Student: Which surface of the DUF2922 domain-containing protein from Lactobacillaceae does this minibinder cover? The target sequence is MKTLKLRYQGTKKKHTLSLNDVNENLDDATVRAAMNEIKEAALIQKDNEVYYVKPLSANYTETIVTPIFDDTEVTAEE
The starting binder is SRRAALARAFARAIDERDGRAALSAVEAFGGGDDDDPDEPSAKDVLETLARAVSRFSSDERRRAVRLFETFLRLLNQ

Backbone model:
Amino acid sequence: MKTLKLRYQGTKKKHTLSLNDVNENLDDATVRAAMNEIKEAALIQKDNEVYYVKPLSANYTETIVTPIFDDTEVTAEE
Amino acid sequence: SRRAALARAFARAIDERDGRAALSAVEAFGGGDDDDPDEPSAKDVLETLARAVSRFSSDERRRAVRLFETFLRLLNQ
Repeated sequence: MKTLKLRYQGTKKKHTLSLNDVNENLDDATVRAAMNEIKEAALIQKDNEVYYVKPLSANYTETIVTPIFDDTEVTAEE
Repeated sequence: SRRAALARAFARAIDERDGRAALSAVEAFGGGDDDDPDEPSAKDVLETLARAVSRFSSDERRRAVRLFETFLRLLNQ
């Protein structure tokens, strides 16, 4: 599963916005346009800071889990 | 389509300042749980807006709907 991470400079510090269950083949132009739309919405403010002001970067992050064992579904036999 | 219906439900809820209905649309948006307060998910952001909608101006309501639509375009088809 890939998570899309959108990094912004806010008015005070850098902030990351994440999205799960995303399209895994988004291109540069689509992501840049979405980041600008998020900036222009300008609705995310906390502690006297506007969070999503200047797009800095976007990347996918993927976690790979390799199981060794998993007994969560096993009912113990007597 | 499911996305078009979801966008309409969120837009209607926001227009009516109905935070409960907006939260229901955000739950249907999905996106999983978020365990990192430093990296909020799009769902966390939308939940925050839904909880604040009763205090939004007309302009803030329009911007919230646009934000929801922006997030929907990024989701897996």

Tutor: It covers a strand edge, the loop after it, and one face of a helix with the loop beyond. On the target, L17, L19, L26, A34, I38, A41, L43 and I44 make a mostly greasy surface, with K5 and E37 as charged spots. The binder reaches it with helices 3 and 4, the loop around G31 to S41, and its C-terminal tail. Structures and effects alike are computed, the effects from interface scores, and nothing here is measured by experiment. The starting design is the first baseline, and an edit is carried forward only if its design beats the baseline.

Student: Take G31T, E39H and N76V, all in binder loops. What happens?

Tutor: The predicted effect is negative, so the baseline stays. G31's backbone hydrogen bond to the target's N20 disappears. E39 had a salt bridge with the target's K5, and H39 only packs against T16. V76 keeps the backbone bond to D21 and leans on V22. A likely reason is the lost charge pairing at K5, though the three edits can't be separated.

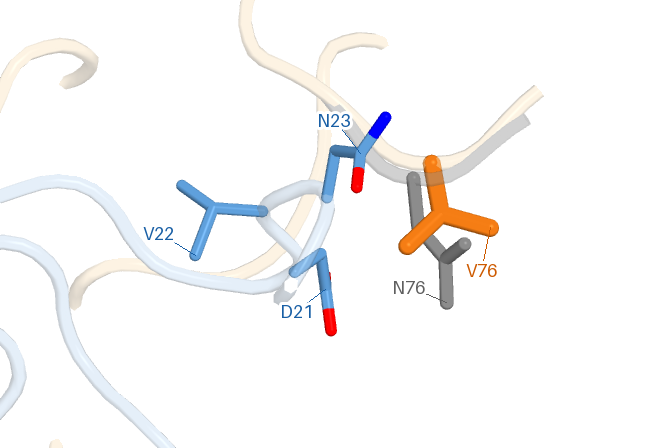
Close-up of N76V near the target's D21, V22 and N23, with the old side chain gray, the new one orange and target residues blue. Dashes in these pictures mark polar contacts in a single prediction; the discussion ignores those that don't recur across predictions.

Student: Next, L49F in helix 3, R73Q in helix 4 and L75F in the tail.

Tutor: Predicted binding is weaker, and the baseline is unchanged. F49 still packs on the target's L43 and adds I44, while F75 gains L19, D21 and V22. But R73 gives up its salt bridge with E37, and neutral Q73 can't replace it. The binder's R66 picks up that pairing, yet T70 loses its hydrogen bond to E37. Extra aromatic contact doesn't seem to make up for this.

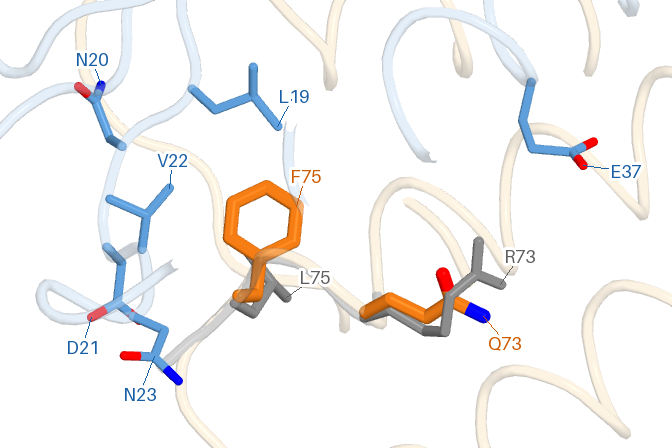
Close-up of L75F and R73Q, with the target's L19, N20, D21, V22, N23 and E37.

Student: What about E27R in helix 2, E39N in the loop and A52K in helix 3?

Tutor: This design is predicted to bind worse than the baseline, which stays. Position 27 touches nothing on the target before or after, and K52 only grazes Q45. The clearest change is at 39, where N39 keeps the packing on T16 but loses the salt bridge with K5. Asparagine has no charge to offer that lysine, which probably matters here.

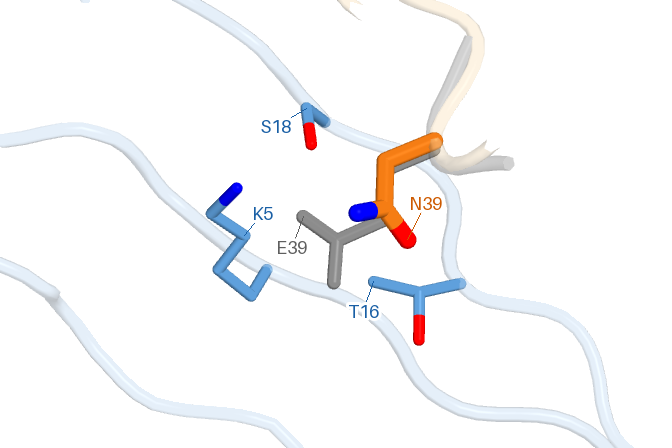
Close-up of E39N beside the target's K5, T16 and S18.

Student: And R8E and D15G in helix 1, with N76D in the tail?

Tutor: The predicted effect is negative, and none of the three is kept. Positions 8 and 15 sit away from the target. At 76, the backbone bond to the target's D21 and the packing on it both vanish, leaving D76 only grazing N23. Two negative charges, D76 and D21, would repel, which may be why the tail shifts.

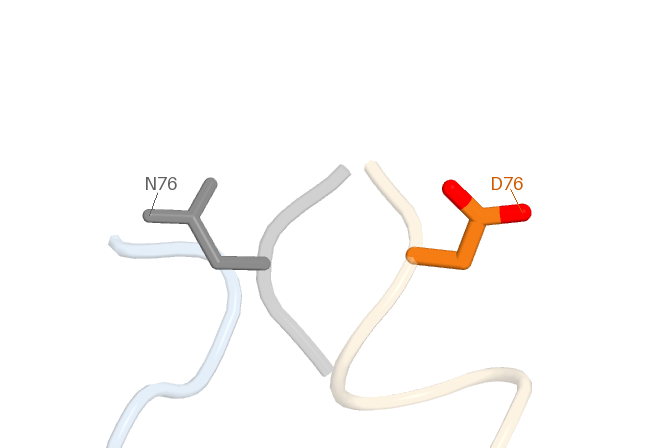
Close-up of N76D, with the old binder laid onto the new pose and no target residue close enough to be drawn.

Student: Now three edits in helix 4: L67Y, T70K and L74W.

Tutor: Predicted binding is much weaker, and the baseline holds. The model finds no placement it trusts, so the new contacts can't be read. Before the edits, L67 packs on the target's I38 and A41, T70 packs on A34 and bonds to E37, and L74 sits against L19, L26 and A34. Bulky rings in place of two buried leucines may simply not fit.

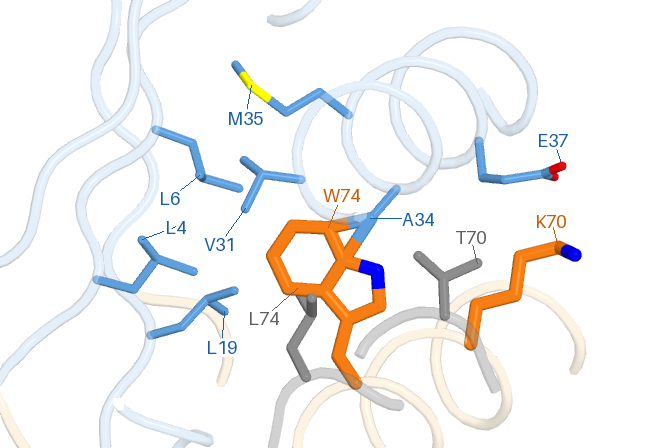
Close-up of L74W and T70K, with the target's L4, L6, L19, V31, A34, M35 and E37.

Student: How do E39K, L75F and N76P do together?

Tutor: They are predicted to bind far worse, so the baseline stands. K39 still packs on T16, but it now puts a positive charge near the target's K5, where like charges repel. F75 packs on D21 and V22. P76 touches V22 and N23 but loses the backbone bond to D21, as G31 does its bond to N20. The damage can't be pinned on one edit.

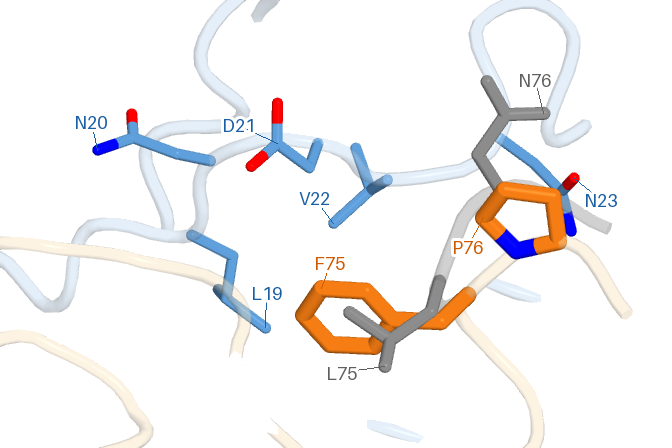
Close-up of L75F and N76P, with the target's L19, N20, D21, V22 and N23.

Student: Then G19P and E27S in helix 2, plus N76A in the tail?

Tutor: The predicted effect is positive, and this design becomes the baseline, carrying P19, S27 and A76. Positions 19 and 27 don't meet the target in either version. A76 keeps the backbone hydrogen bond to D21 and drops only the side-chain packing. These contacts don't explain the gain, and no single edit can claim it.

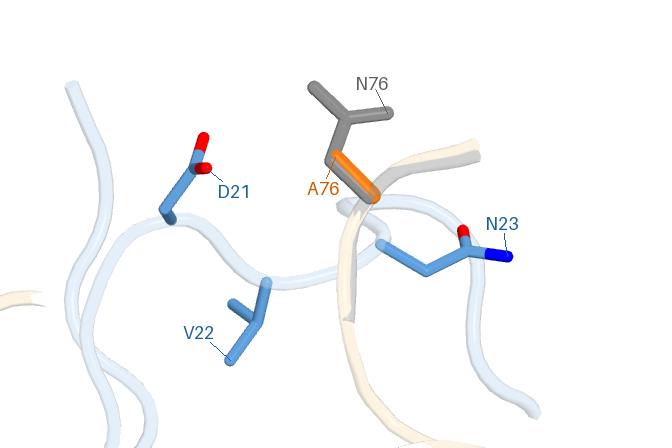
Close-up of N76A near the target's D21, V22 and N23.

Student: On that baseline, try L23E in helix 2, with F29Y and E39N in loops.

Tutor: Predicted binding is weaker, and the baseline stays. E23 is clear of the target, and Y29 just brushes L19. G32 gains a backbone bond to N20, but N39 again packs on T16 without the salt bridge to K5. The missing charge is a plausible cause, though L23E could matter inside the binder in ways these contacts don't show.

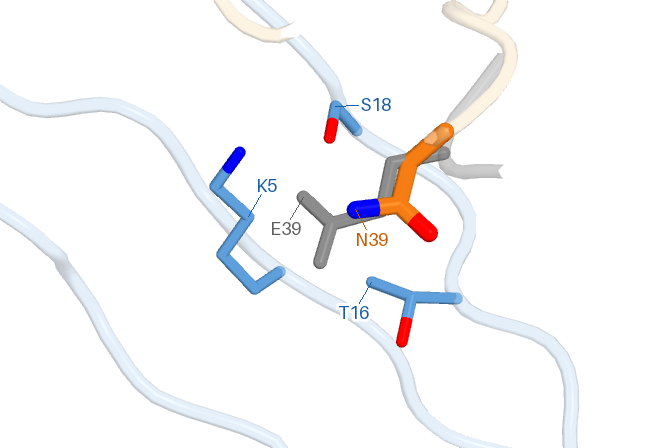
Close-up of E39N beside the target's K5, T16 and S18.

Student: What do E60N, F71L and L74N do, all in helix 4?

Tutor: The design is predicted to bind far worse, and the baseline is kept. Again no trustworthy placement emerges. In the baseline, E60 packs on the target's L43, F71 on L17, L19 and I38, and L74 on L19, L26 and A34. Polar N74 is a poor match for that greasy pocket, which may contribute.

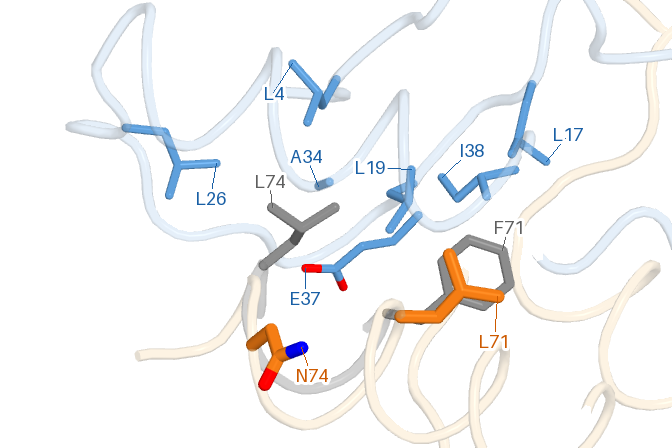
Close-up of L74N and F71L laid onto the earlier design's pose, with the target's L4, L17, L19, L26, A34, E37 and I38.

Student: And R63M, A64N and F71V, also in helix 4?

Tutor: There is a large negative predicted effect, so nothing is carried forward. R63 had bonded to the backbone of the target's A41 and A42 and packed on A41 and L43, whereas M63 packs on A41 alone. N64 grazes L43 much as A64 did. V71 is smaller than phenylalanine and only brushes L19, probably leaving the greasy patch poorly covered.

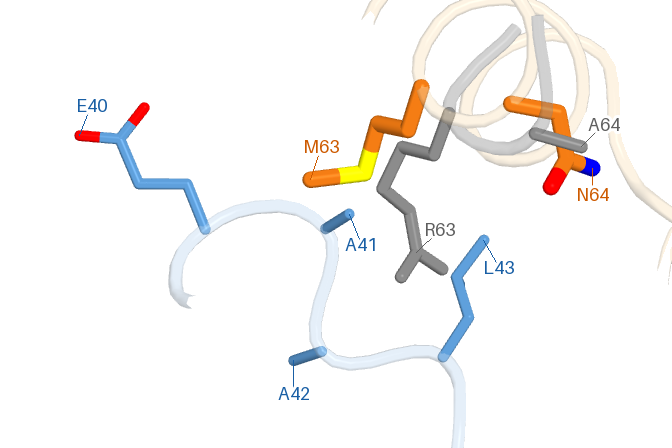
Close-up of R63M and A64N, with the target's E40, A41, A42 and L43.

Student: Consider G32Y in the loop, with A42T and L49M in helix 3.

Tutor: Predicted binding is weaker than the baseline's, which remains. Y32 gains a backbone bond to N20. At 42, a backbone-to-backbone bond with S18 gives way to one from the threonine side chain. M49 keeps L43 but loses I44. Nearby, E39 swaps K5 for the target's H15, and P40 loses its bond to S18. The larger side chains may be shifting this edge.

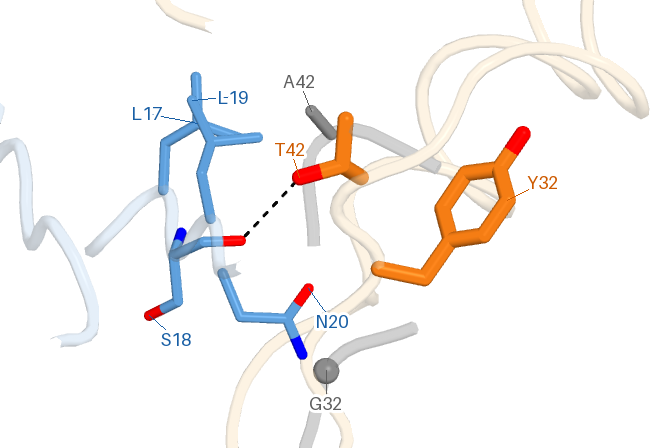
Close-up of A42T and G32Y, with the target's L17, S18, L19 and N20.

Student: Next come E39D in the loop, A42V in helix 3 and F71N in helix 4.

Tutor: The predicted effect is negative, and the baseline is untouched. V42 keeps its bond to S18 and even adds packing on L17. D39 is still negative but shorter, and its salt bridge with K5 is gone. N71 merely grazes L19 and I38, where F71 packed firmly. Losing that aromatic, nonpolar surface likely costs more than V42 adds.

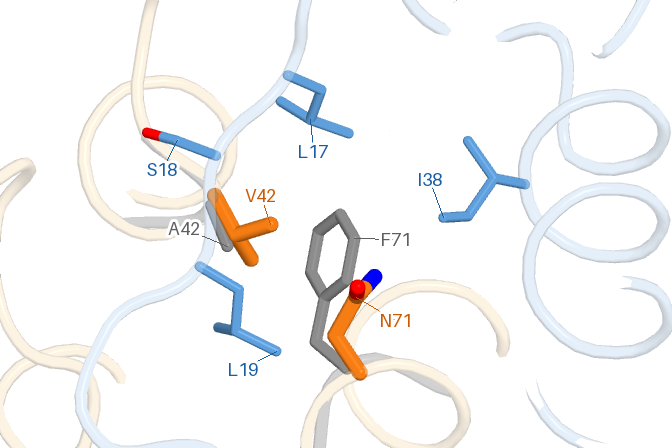
Close-up of A42V and F71N, with the target's L17, S18, L19 and I38.

Student: What if G31S in the loop joins R63I and R73Y in helix 4?

Tutor: This one is predicted to bind worse, so the baseline stays. S31 keeps the backbone bond to N20. I63 still packs on A41 and L43 but, being nonpolar, can't make R63's hydrogen bonds. Y73 packs on T30 instead of pairing with E37, and R66 takes over that pairing. T70 loses its bond to E37, and L67 its packing on A41.

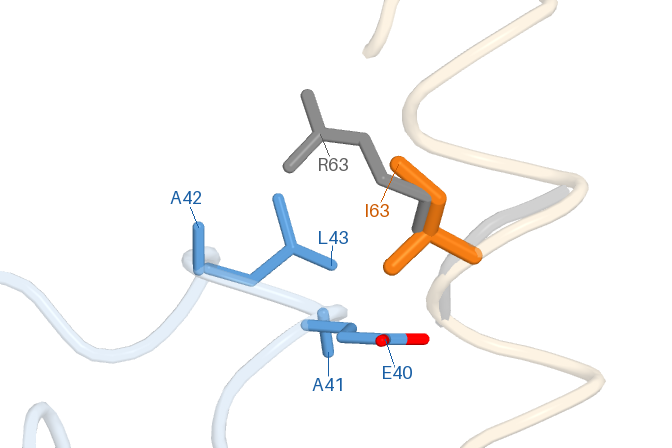
Close-up of R63I, with the target's E40, A41, A42 and L43.

Student: How about A42N in helix 3 with L67W and T70K in helix 4?

Tutor: Predicted binding is far weaker, and the baseline holds. No reliable placement comes out, so only the old contacts are known: A42 against L19 and bonded to S18, L67 on I38 and A41, T70 on A34 and E37. Tryptophan is much larger than leucine and may not fit, but the edits aren't separated.

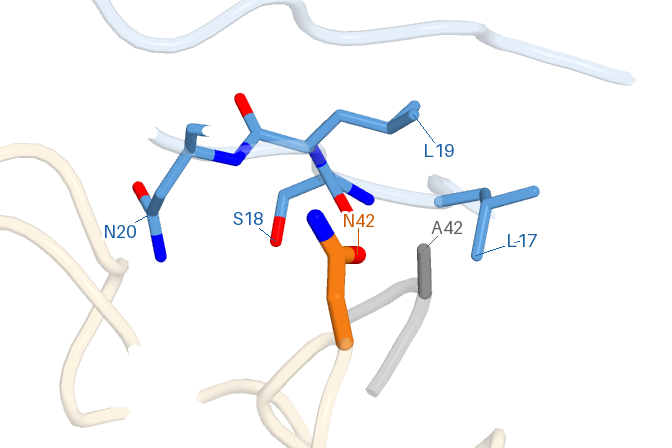
Close-up of A42N laid onto the earlier design's pose, with the target's L17, S18, L19 and N20.

Student: And L49V in helix 3 with E60P and T70Q in helix 4?

Tutor: The predicted effect is strongly negative, and all three are dropped. The binder has no dependable position on the target. L49 had packed on L43 and I44, E60 on L43, and T70 on A34 and E37. Proline tends to break helices, so E60P could disturb the whole of helix 4, though that is an inference.

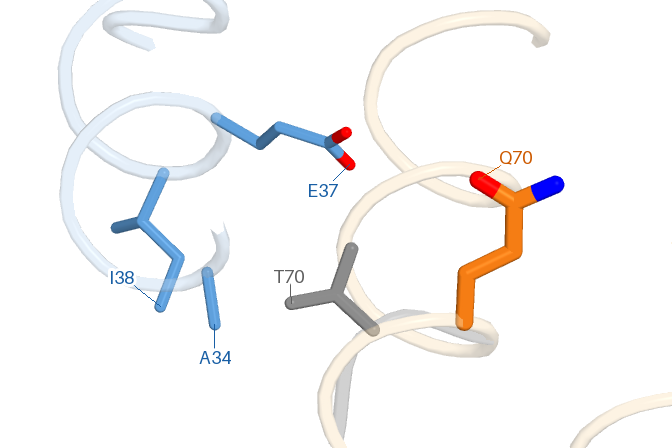
Close-up of T70Q, with the target's A34, E37 and I38.

Student: Try S41D in the loop, with R63E and A64K in helix 4.

Tutor: Predicted binding is weaker, and the baseline stays. D41 gains packing on S18, but E63 only grazes E40 and A41, losing R63's bonds and packing. Its negative charge near the target's E40 is probably unwelcome. K64 barely meets A41. E39 also turns from K5 to H15, and P40 loses its bond to S18.

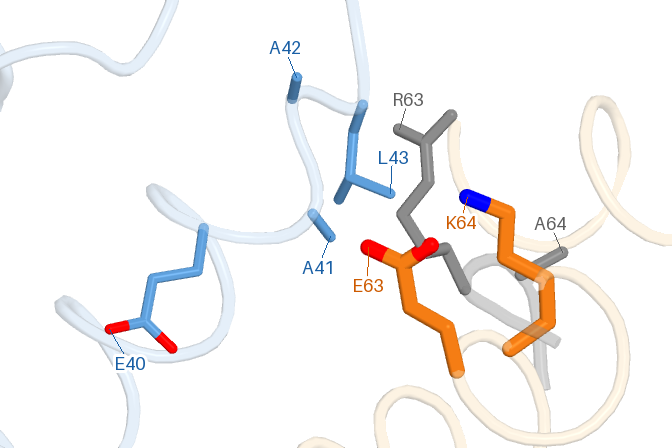
Close-up of R63E and A64K, with the target's E40, A41, A42 and L43.

Student: What about L49E in helix 3, A64R in helix 4 and A76V in the tail?

Tutor: It is predicted to bind worse, despite several new contacts, and the baseline remains. E49 bonds to the target's Q45, R64 bonds to the backbone of A41, and V76 packs on D21 and V22. Meanwhile V45 loses I44 and E60 loses L43. A charged E49 probably suits this greasy patch less well than leucine.

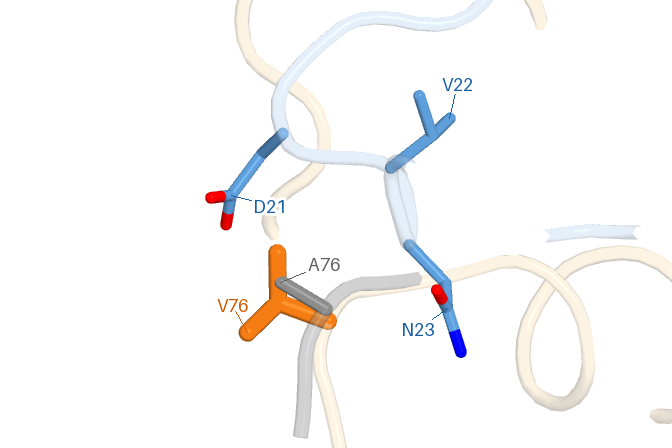
Close-up of A76V near the target's D21, V22 and N23.

Student: Then D33W in the loop, L49S in helix 3 and L74I in helix 4?

Tutor: The predicted effect is negative and large, so the baseline is kept. W33 gains a backbone bond to N20. But S49, small and polar, only brushes L43, and I74 holds L26 while losing L19 and A34. E39 loses K5, and P40 loses S18. Weaker nonpolar packing is one likely cause.

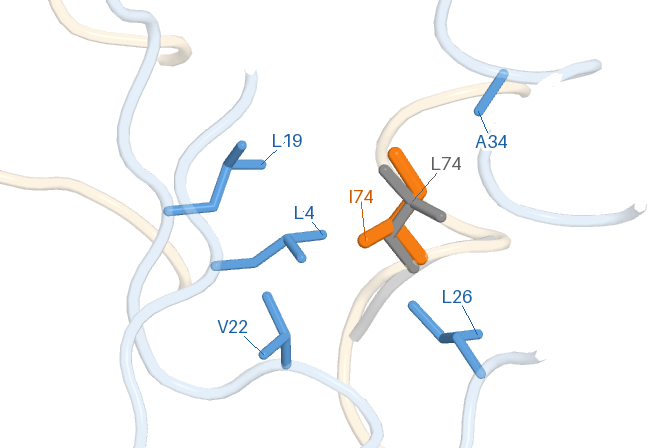
Close-up of L74I, with the target's L4, L19, V22, L26 and A34.

Student: Now S54R in helix 3, with A64L and E69R in helix 4.

Tutor: Predicted binding is stronger, and this design replaces the baseline, adding R54, L64 and R69. Positions 54 and 69 don't touch the target. L64 packs on the target's L43, which A64 had only grazed, while L49 lets go of I44. A larger nonpolar side chain against L43 is a plausible reason, but the two arginines came along and can't be ruled out.

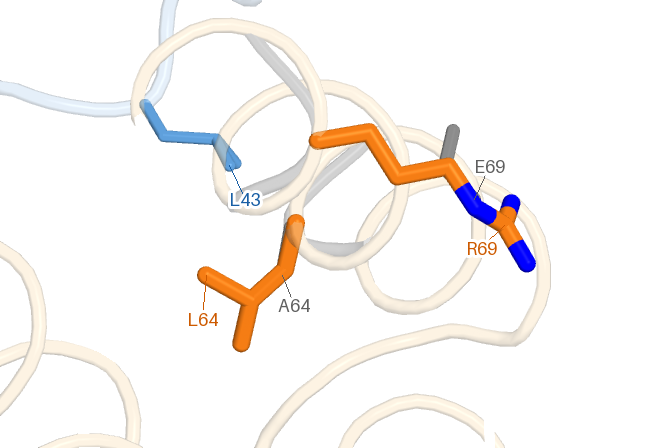
Close-up of A64L and E69R, with the target's L43.

Student: So which design is best overall?

Tutor: That last one, predicted to bind better than the start. It carries G19P, E27S, S54R, A64L, E69R and N76A: SRRAALARAFARAIDERDPRAALSAVSAFGGGDDDDPDEPSAKDVLETLARAVRRFSSDERRRLVRLFRTFLRLLAQ

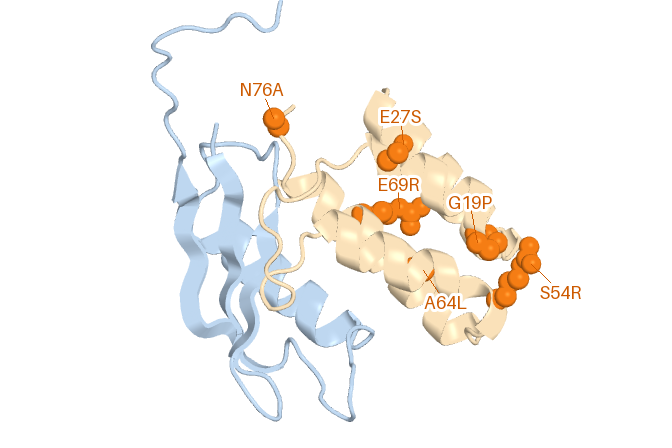
The whole final complex, target pale blue and binder pale orange, with the side chains that differ from the start as orange spheres.

Student: What does this target want from a binder?

Tutor: The predictions favor a nonpolar core: L67, F71 and L74 on helix 4 against the target's L17, L19, L26, A34, I38 and A41, with L49 and L64 covering L43. Every replacement tried at 49, 67, 71 and 74 sits in a weaker design, whether larger, smaller or polar. At 64, leucine appears in a stronger design, while asparagine, lysine and arginine appear in weaker ones.

Around that core, they favor charge and hydrogen bonding in specific places. Keep a glutamate at 39 for K5, since histidine, asparagine, lysine and aspartate all lose that salt bridge. Keep arginine at 73 for E37, and at 63 for the backbone near A41. Threonine at 70 fits beside A34 and E37, and alanine at 42 fits beside S18 and L19. In the tail, alanine at 76 keeps the backbone bond to D21, while valine, aspartate and proline there all come in weaker designs.

Avoid like charges facing K5, D21 or E40, polar groups in the greasy core, and proline within helix 4. New contacts alone are no guarantee, as several weaker designs gain some. Since edits always came in threes, each lesson is a lean, not a proof.